# Designing a minibinder for an archaeal NTPase

The target is an NTPase from Candidatus Bathyarchaeota archaeon.

Target sequence: MGKTTALTKIVNALRREGIKVGGMVTRESRTNGEREGFIVSNLGNGTEGWLAKKGLSYGPQVGKYRVCIKDLESIGVKAILDAIVNAEVVVIDEIGPMELSSASFNGAVLRALESNKTVLGTIHYRTTHPLIHTIKNKETVRIFEVTVNNRNELPNLVTKEILGRTLKN

Starting binder sequence: MVYFEFENGKQPVEIFEDDDGEYFAVLFFRSKKTGKLLVIILFSKDKEELIELIKEVIEYLIKNMNFKYEPPIYYR

Modelled complex:
Amino acid sequence: MGKTTALTKIVNALRREGIKVGGMVTRESRTNGEREGFIVSNLGNGTEGWLAKKGLSYGPQVGKYRVCIKDLESIGVKAILDAIVNAEVVVIDEIGPMELSSASFNGAVLRALESNKTVLGTIHYRTTHPLIHTIKNKETVRIFEVTVNNRNELPNLVTKEILGRTLKN
Amino acid sequence: MVYFEFENGKQPVEIFEDDDGEYFAVLFFRSKKTGKLLVIILFSKDKEELIELIKEVIEYLIKNMNFKYEPPIYYR
């Protein structure tokens, strides 16, 4: 909810500035107030399918859901790969355990990271997957906490940083 | 504002809370290889888990993917 709304606002703001934005987004799907699964969408062409759903007879199981590998790969992975070619900003929402059950998805993420395109990604799940896991009982990063103000301008701030750092240069 | 000390100094990361009580942070990286921008938004319902996730992502991208962390000036 919060992350999806913020991401949507960023995408809309970038598009209003004339930036070509493509890639993969996901959202919850509910029936009668009950979450039945998650939808995967291609930002570039609007195609949708299931990321995961209750009641599928096949696919990797994550919690109460099974991942629809066909839709994830034919819609989500394709969206990422198409965006690497055709977009200025590649969105990957999200990099999580359902998506990472596909080796093709992992490969597409790595290709996006290795490309010359700006990537806007979201991560909601901590995992030992090699893509995300880097810490081996280490102290290379020390953490200091200072109280900060919240600002409701986060989507605008992120959009300005993206526009200011690379897309105009 | 949370500061992470790595490499040559303290690096800021601002942690926000959305209306549902979930915490999130926005990380900006630049590829040392291509100069391209990478923006990652991290989420967790638990602030301490988010802090650990931030640490893991920064270390992974810097150590394994040839990125450098470039926080916005506005995070000061």

All structures and outcomes here are computed predictions, with no experimental check.

## E22M and L42R

With E22M and L42R in place, the binder is predicted to bind worse than the parent, meaning the best design so far. In the parent, binder Glu22 hydrogen-bonds to target His124, and binder Leu42, on strand 5, packs against target Ile123. Methionine cannot replace that polar bond, and arginine brings charge to a hydrophobic contact. Either could be responsible, but the mutant cannot be placed reliably on the target. Both changes are dropped.

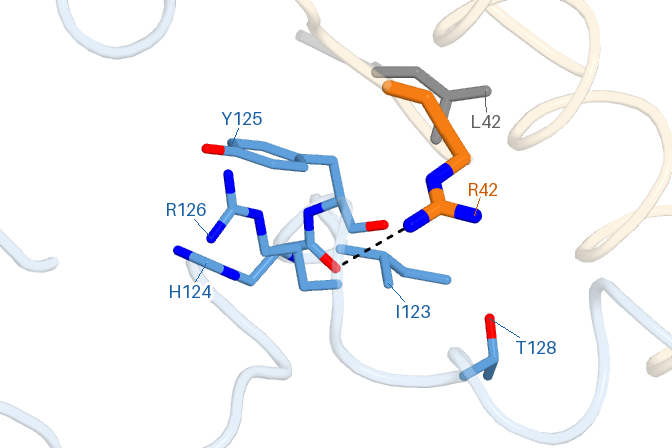
L42R near target Ile123, His124 and Tyr125, with the old side chain gray, the new one orange and target residues blue. Throughout, dashed lines are the polar contacts of just the one model drawn; some don't hold up in repeat predictions, and the text doesn't count them.

## L37V

The modeled complex suggests that L37V leaves binding about the same. Binder Leu37, on strand 5, pairs its backbone with target Val119 and packs against Thr118, Ile162 and Arg165. The shorter valine loses only Ile162, which binder Phe28 now touches, perhaps compensating. The parent is retained.

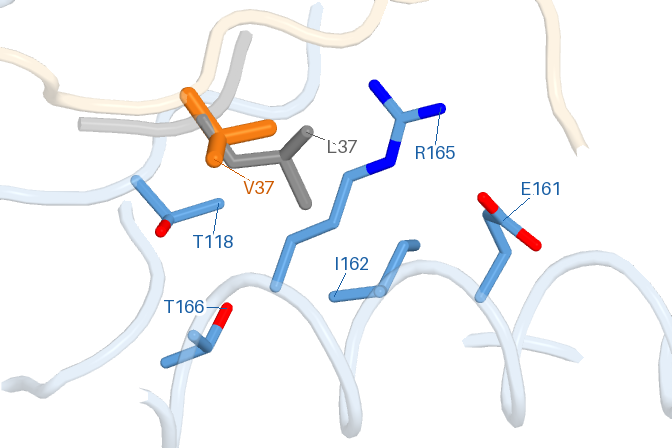
L37V beside target Thr118, Ile162 and Arg165.

## F6V and V39S

Once F6V and V39S are introduced, the binder is expected to bind more loosely. Binder Phe6, on strand 1, originally rests on target Val141. Binder Val39, on strand 5, makes backbone hydrogen bonds to target Val119 and Gly121 while packing against Leu120 and Ile162. Both changes remove hydrophobic surface, a likely cost, although no dependable bound structure emerges. Neither is kept.

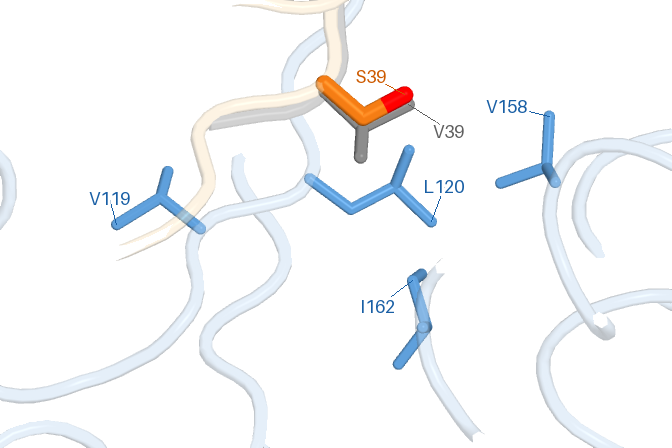
V39S near target Val119, Leu120 and Ile162.

## V39P and E52Q

For V39P with E52Q, the predicted result is a large loss of binding relative to the parent. Binder Glu52, on the helix, has no stable target contact, whereas Val39 pairs with the target's strand. Proline lacks the amide hydrogen needed for that pairing and distorts strands, making it the likelier culprit. The mutant's position on the target is uncertain, and both changes are discarded.

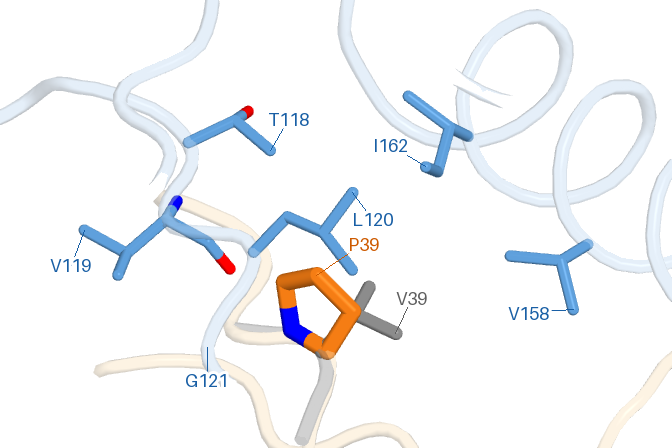
V39P, superimposed on the parent's pose, near target Val119, Leu120 and Gly121.

## R30E

Predicted binding after R30E is about the same. Binder Arg30, on strand 4, lies close to the similarly charged target Arg165, and glutamate turns this pairing into a salt bridge. However, binder Phe28 loses its packing on Arg165, and binder Lys36 loses hydrogen bonds to the target backbone at Ala112 and Leu113. These losses may cancel the benefit, and the parent stands.

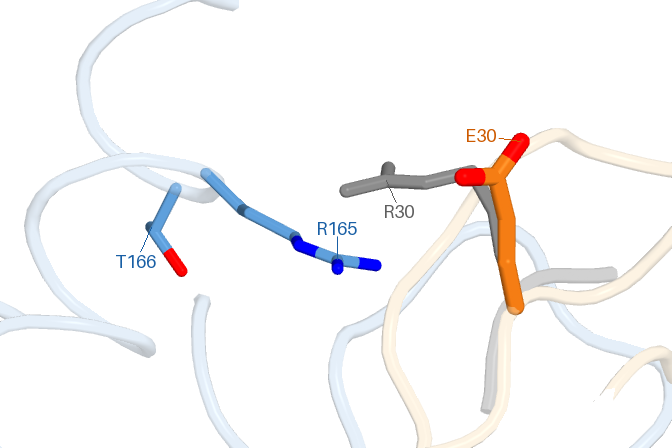
R30E beside target Arg165 and Thr166.

## E56K

E56K, when placed in the parent, leaves modeled binding roughly where it was. Binder Glu56, on the helix, packs against target Ile135, and lysine also reaches Ile132. Both side chains can touch isoleucine through their carbon segments, which may explain why the charge matters little. The change is not kept.

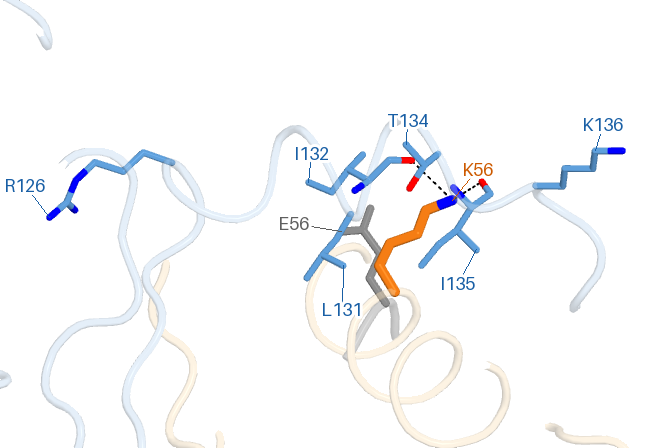
E56K beside target Ile132 and Ile135.

## E52V

With E52V in place, the binder is predicted to bind much as before. Neither glutamate nor valine at this helix position touches the target consistently. Binder Lys36 loses hydrogen bonds to the target backbone without evident cost. This tolerance supports, without proving, the inference that proline caused the loss in the V39P and E52Q mutant. The parent is unchanged.

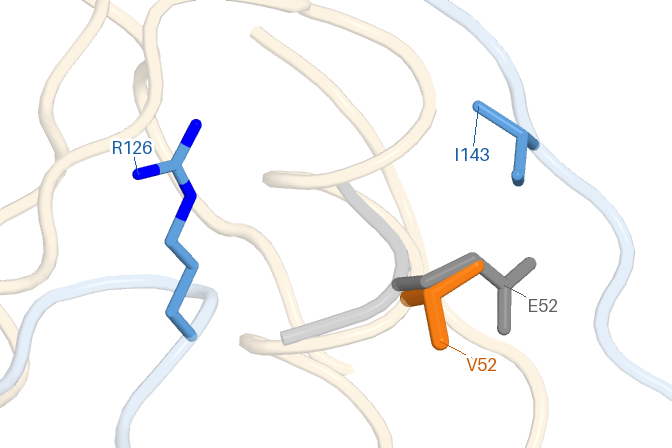
E52V with target Arg126 and Ile143.

## L53F and K55W

The modeled complex suggests that L53F with K55W makes little difference to binding. On the binder's helix, Phe53 keeps leucine's contact with target Ile123 and adds Tyr125 and Ile132. Trp55 keeps lysine's packing on target Val141 and adds Ile135, but gives up hydrogen bonds to the backbone of Lys138 and Val141. Extra packing may simply offset lost polar bonds. Neither change is carried forward.

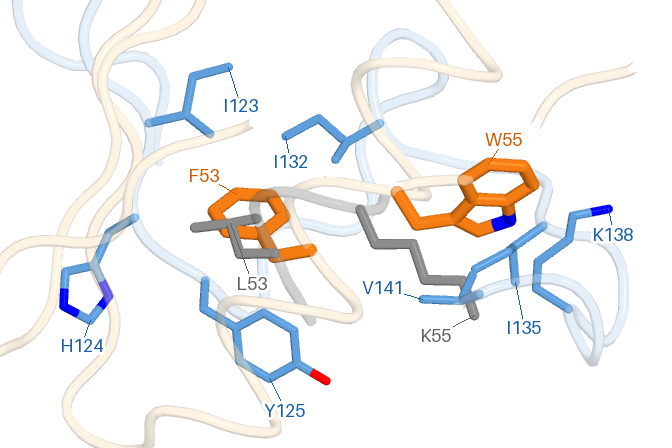
L53F and K55W among target Ile123, Tyr125, Ile132, Ile135 and Val141.

## E17Q

Once E17Q is introduced, the binder is expected to bind more tightly. Binder Glu17, on strand 3, has no stable target contact, while glutamine brushes the target loop at Val148, Asn149 and Asn150. Binder Ile73 also gains a hydrogen bond from its backbone to target Glu161. A neutral amide may suit this loop better than a carboxylate, though such light contact explains the gain only partly. This mutant becomes the parent.

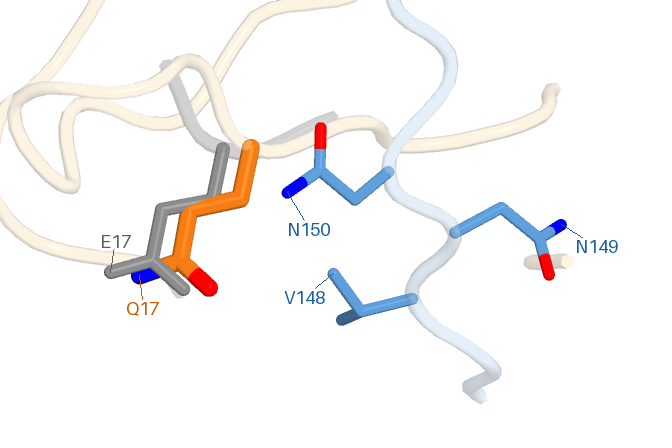
E17Q beside target Val148, Asn149 and Asn150.

## Q11Y and K55R

For Q11Y with K55R, the predicted result is approximate parity with the parent. Binder position 11, on strand 2, makes no lasting target contact with either residue. Arg55 trades lysine's packing on target Val141 for contact with Lys138 and a salt bridge to Glu139. Meanwhile, binder Lys36 loses hydrogen bonds to the target backbone and binder Ile40 leaves target Gly121, possibly offsetting the new bridge. Both changes are set aside.

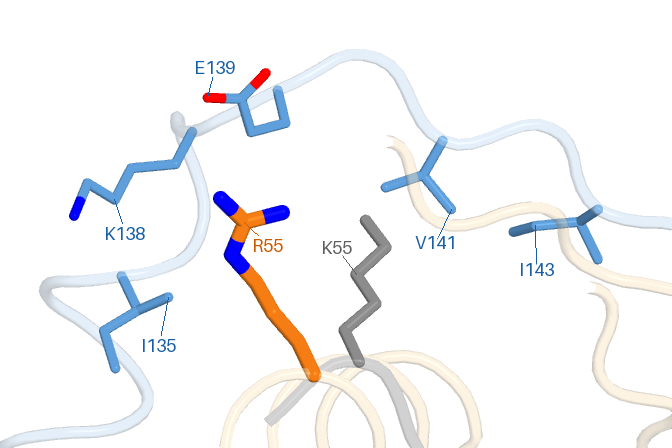
K55R near target Lys138, Glu139 and Val141.

## Q17Y and V26I

Predicted binding after Q17Y and V26I is weaker. Binder Tyr17 exchanges glutamine's light loop contacts for a hydrogen bond from its backbone to target Arg151. On strand 4, Ile26 keeps valine's contact with target Val158 and adds Leu154, while binder Ile41 loses target Leu120. The bulkier residues may disturb neighboring packing, but their effects cannot be separated. The parent is retained.

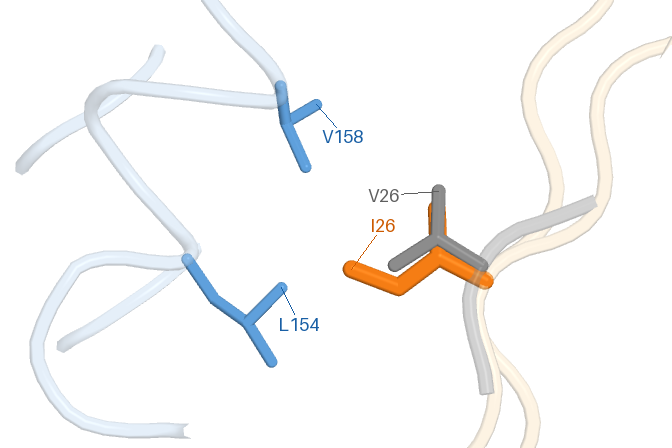
V26I beside target Leu154 and Val158.

## D20F and E49V

D20F and E49V, when placed in the parent, shift modeled binding unfavorably. Binder Asp20, in a loop, grazes target Met1 and Gly2, whereas phenylalanine finds no stable partner. On the helix, Val49 touches target Thr127 instead of Tyr125, against which glutamate packs. Replacing these acids with hydrophobic groups apparently provides little useful burial. Neither change is kept.

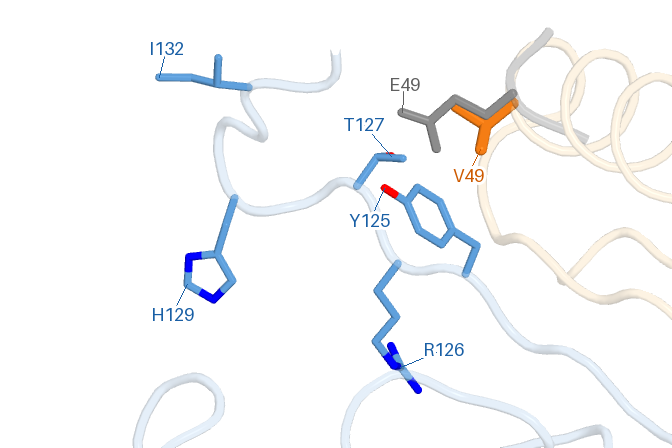
E49V near target Tyr125 and Thr127.

## F4I and F43W

With F4I and F43W in place, the binder is predicted to bind worse. On strand 1, Ile4 preserves phenylalanine's contact with target Val141. On strand 5, Trp43 keeps the backbone bonds to target Ile123 and Tyr125 and the packing on Lys3 and His124, but loses Thr122. The larger ring may fit less snugly, though F4I could also contribute. Both changes are dropped.

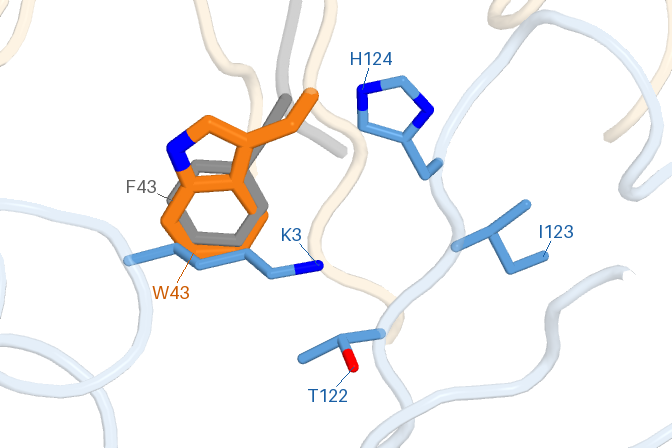
F43W among target Lys3, Thr122, Ile123 and His124.

## F16N and L42A

The modeled complex suggests that F16N with L42A tightens binding. On strand 3, Asn16 keeps phenylalanine's contact with target Leu154 but loses Arg151. Ala42 only grazes target Ile123, where leucine packs, and binder Ile40 also loses that contact. Elsewhere, binder Glu5 gains a salt bridge to target Arg142, and binder Glu52 and Leu53 reach target Tyr125 and His124, respectively. Smaller side chains may let the partners settle together differently, but neither change can be credited alone. This mutant becomes the parent.

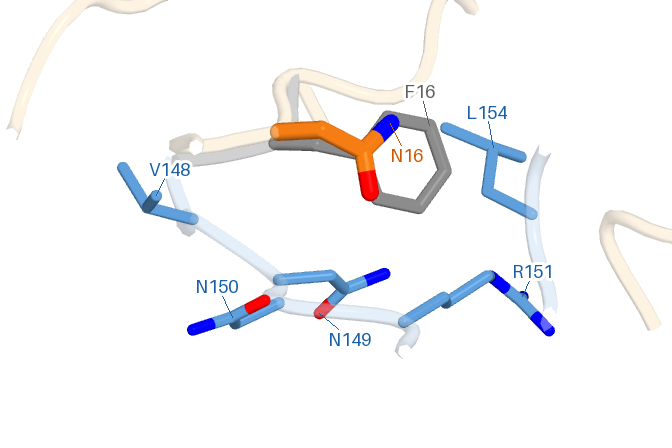
F16N near target Arg151 and Leu154.

## V2I and I41M

Once V2I and I41M are introduced, the binder is expected to bind more tightly. On strand 1, Ile2 keeps valine's contact with target Val146 and exchanges Ile143 for Glu145, while binder Glu5 gains backbone pairing with target Arg142. On strand 5, Met41 preserves isoleucine's backbone bonds and its packing on target Leu120 and Thr122. It also reaches Ala6, Leu7 and Ile10 on a target helix. Methionine's long, flexible side chain plausibly suits this hydrophobic patch, although V2I may share the credit. Both changes are kept.

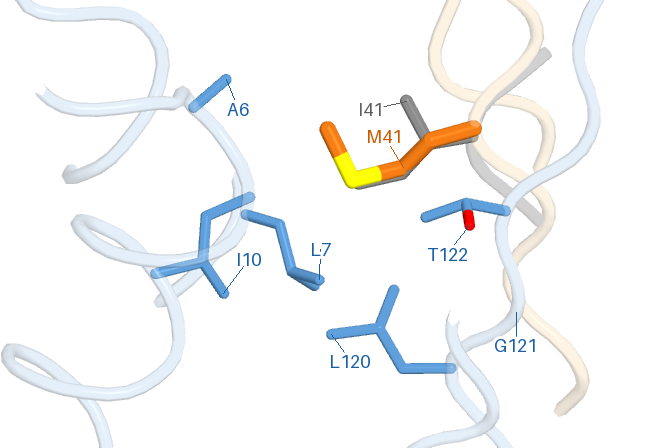
I41M among target Ala6, Leu7, Ile10, Leu120 and Thr122.

## What the target wants from a binder

The best design carries V2I, F16N, E17Q, I41M and L42A. It has a confidently modeled interface and is predicted to bind far better than the starting design.

Final binder sequence: MIYFEFENGKQPVEINQDDDGEYFAVLFFRSKKTGKLLVIMAFSKDKEELIELIKEVIEYLIKNMNFKYEPPIYYR

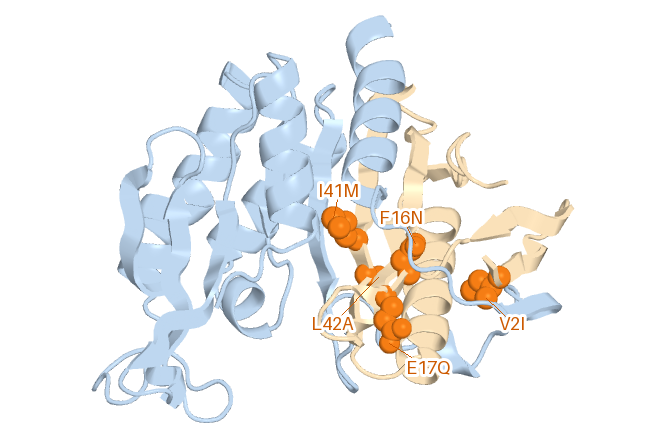
The final complex, with the target pale blue, the binder pale orange and side chains that differ from the start as orange spheres.

The predictions favor a binder that pairs with the target's strands. Binder strand 5 bonds to the target backbone from Val119 to Tyr125, and strand 1 does so from Arg142 to Thr147. Hydrophobic side chains support this pairing: leucine or valine at binder position 37, valine at 39, methionine at 41 and phenylalanine at 43, together with Ile2, Phe4 and Phe6.

Near the target's Val148 to Arg151 loop, the favored design has neutral amides at binder positions 16 and 17, while a small alanine suffices at 42. Binder positions 30, 52, 53, 55 and 56 tolerate the alternatives tried, and new salt bridges from 30 or 55 bring no clear predicted gain.

The predictions argue most strongly against proline at binder position 39. Serine there, arginine at 42, tryptophan at 43, tyrosine at 17 and hydrophobic replacements for Asp20 and Glu49 also warrant caution, although each was tested only alongside another change.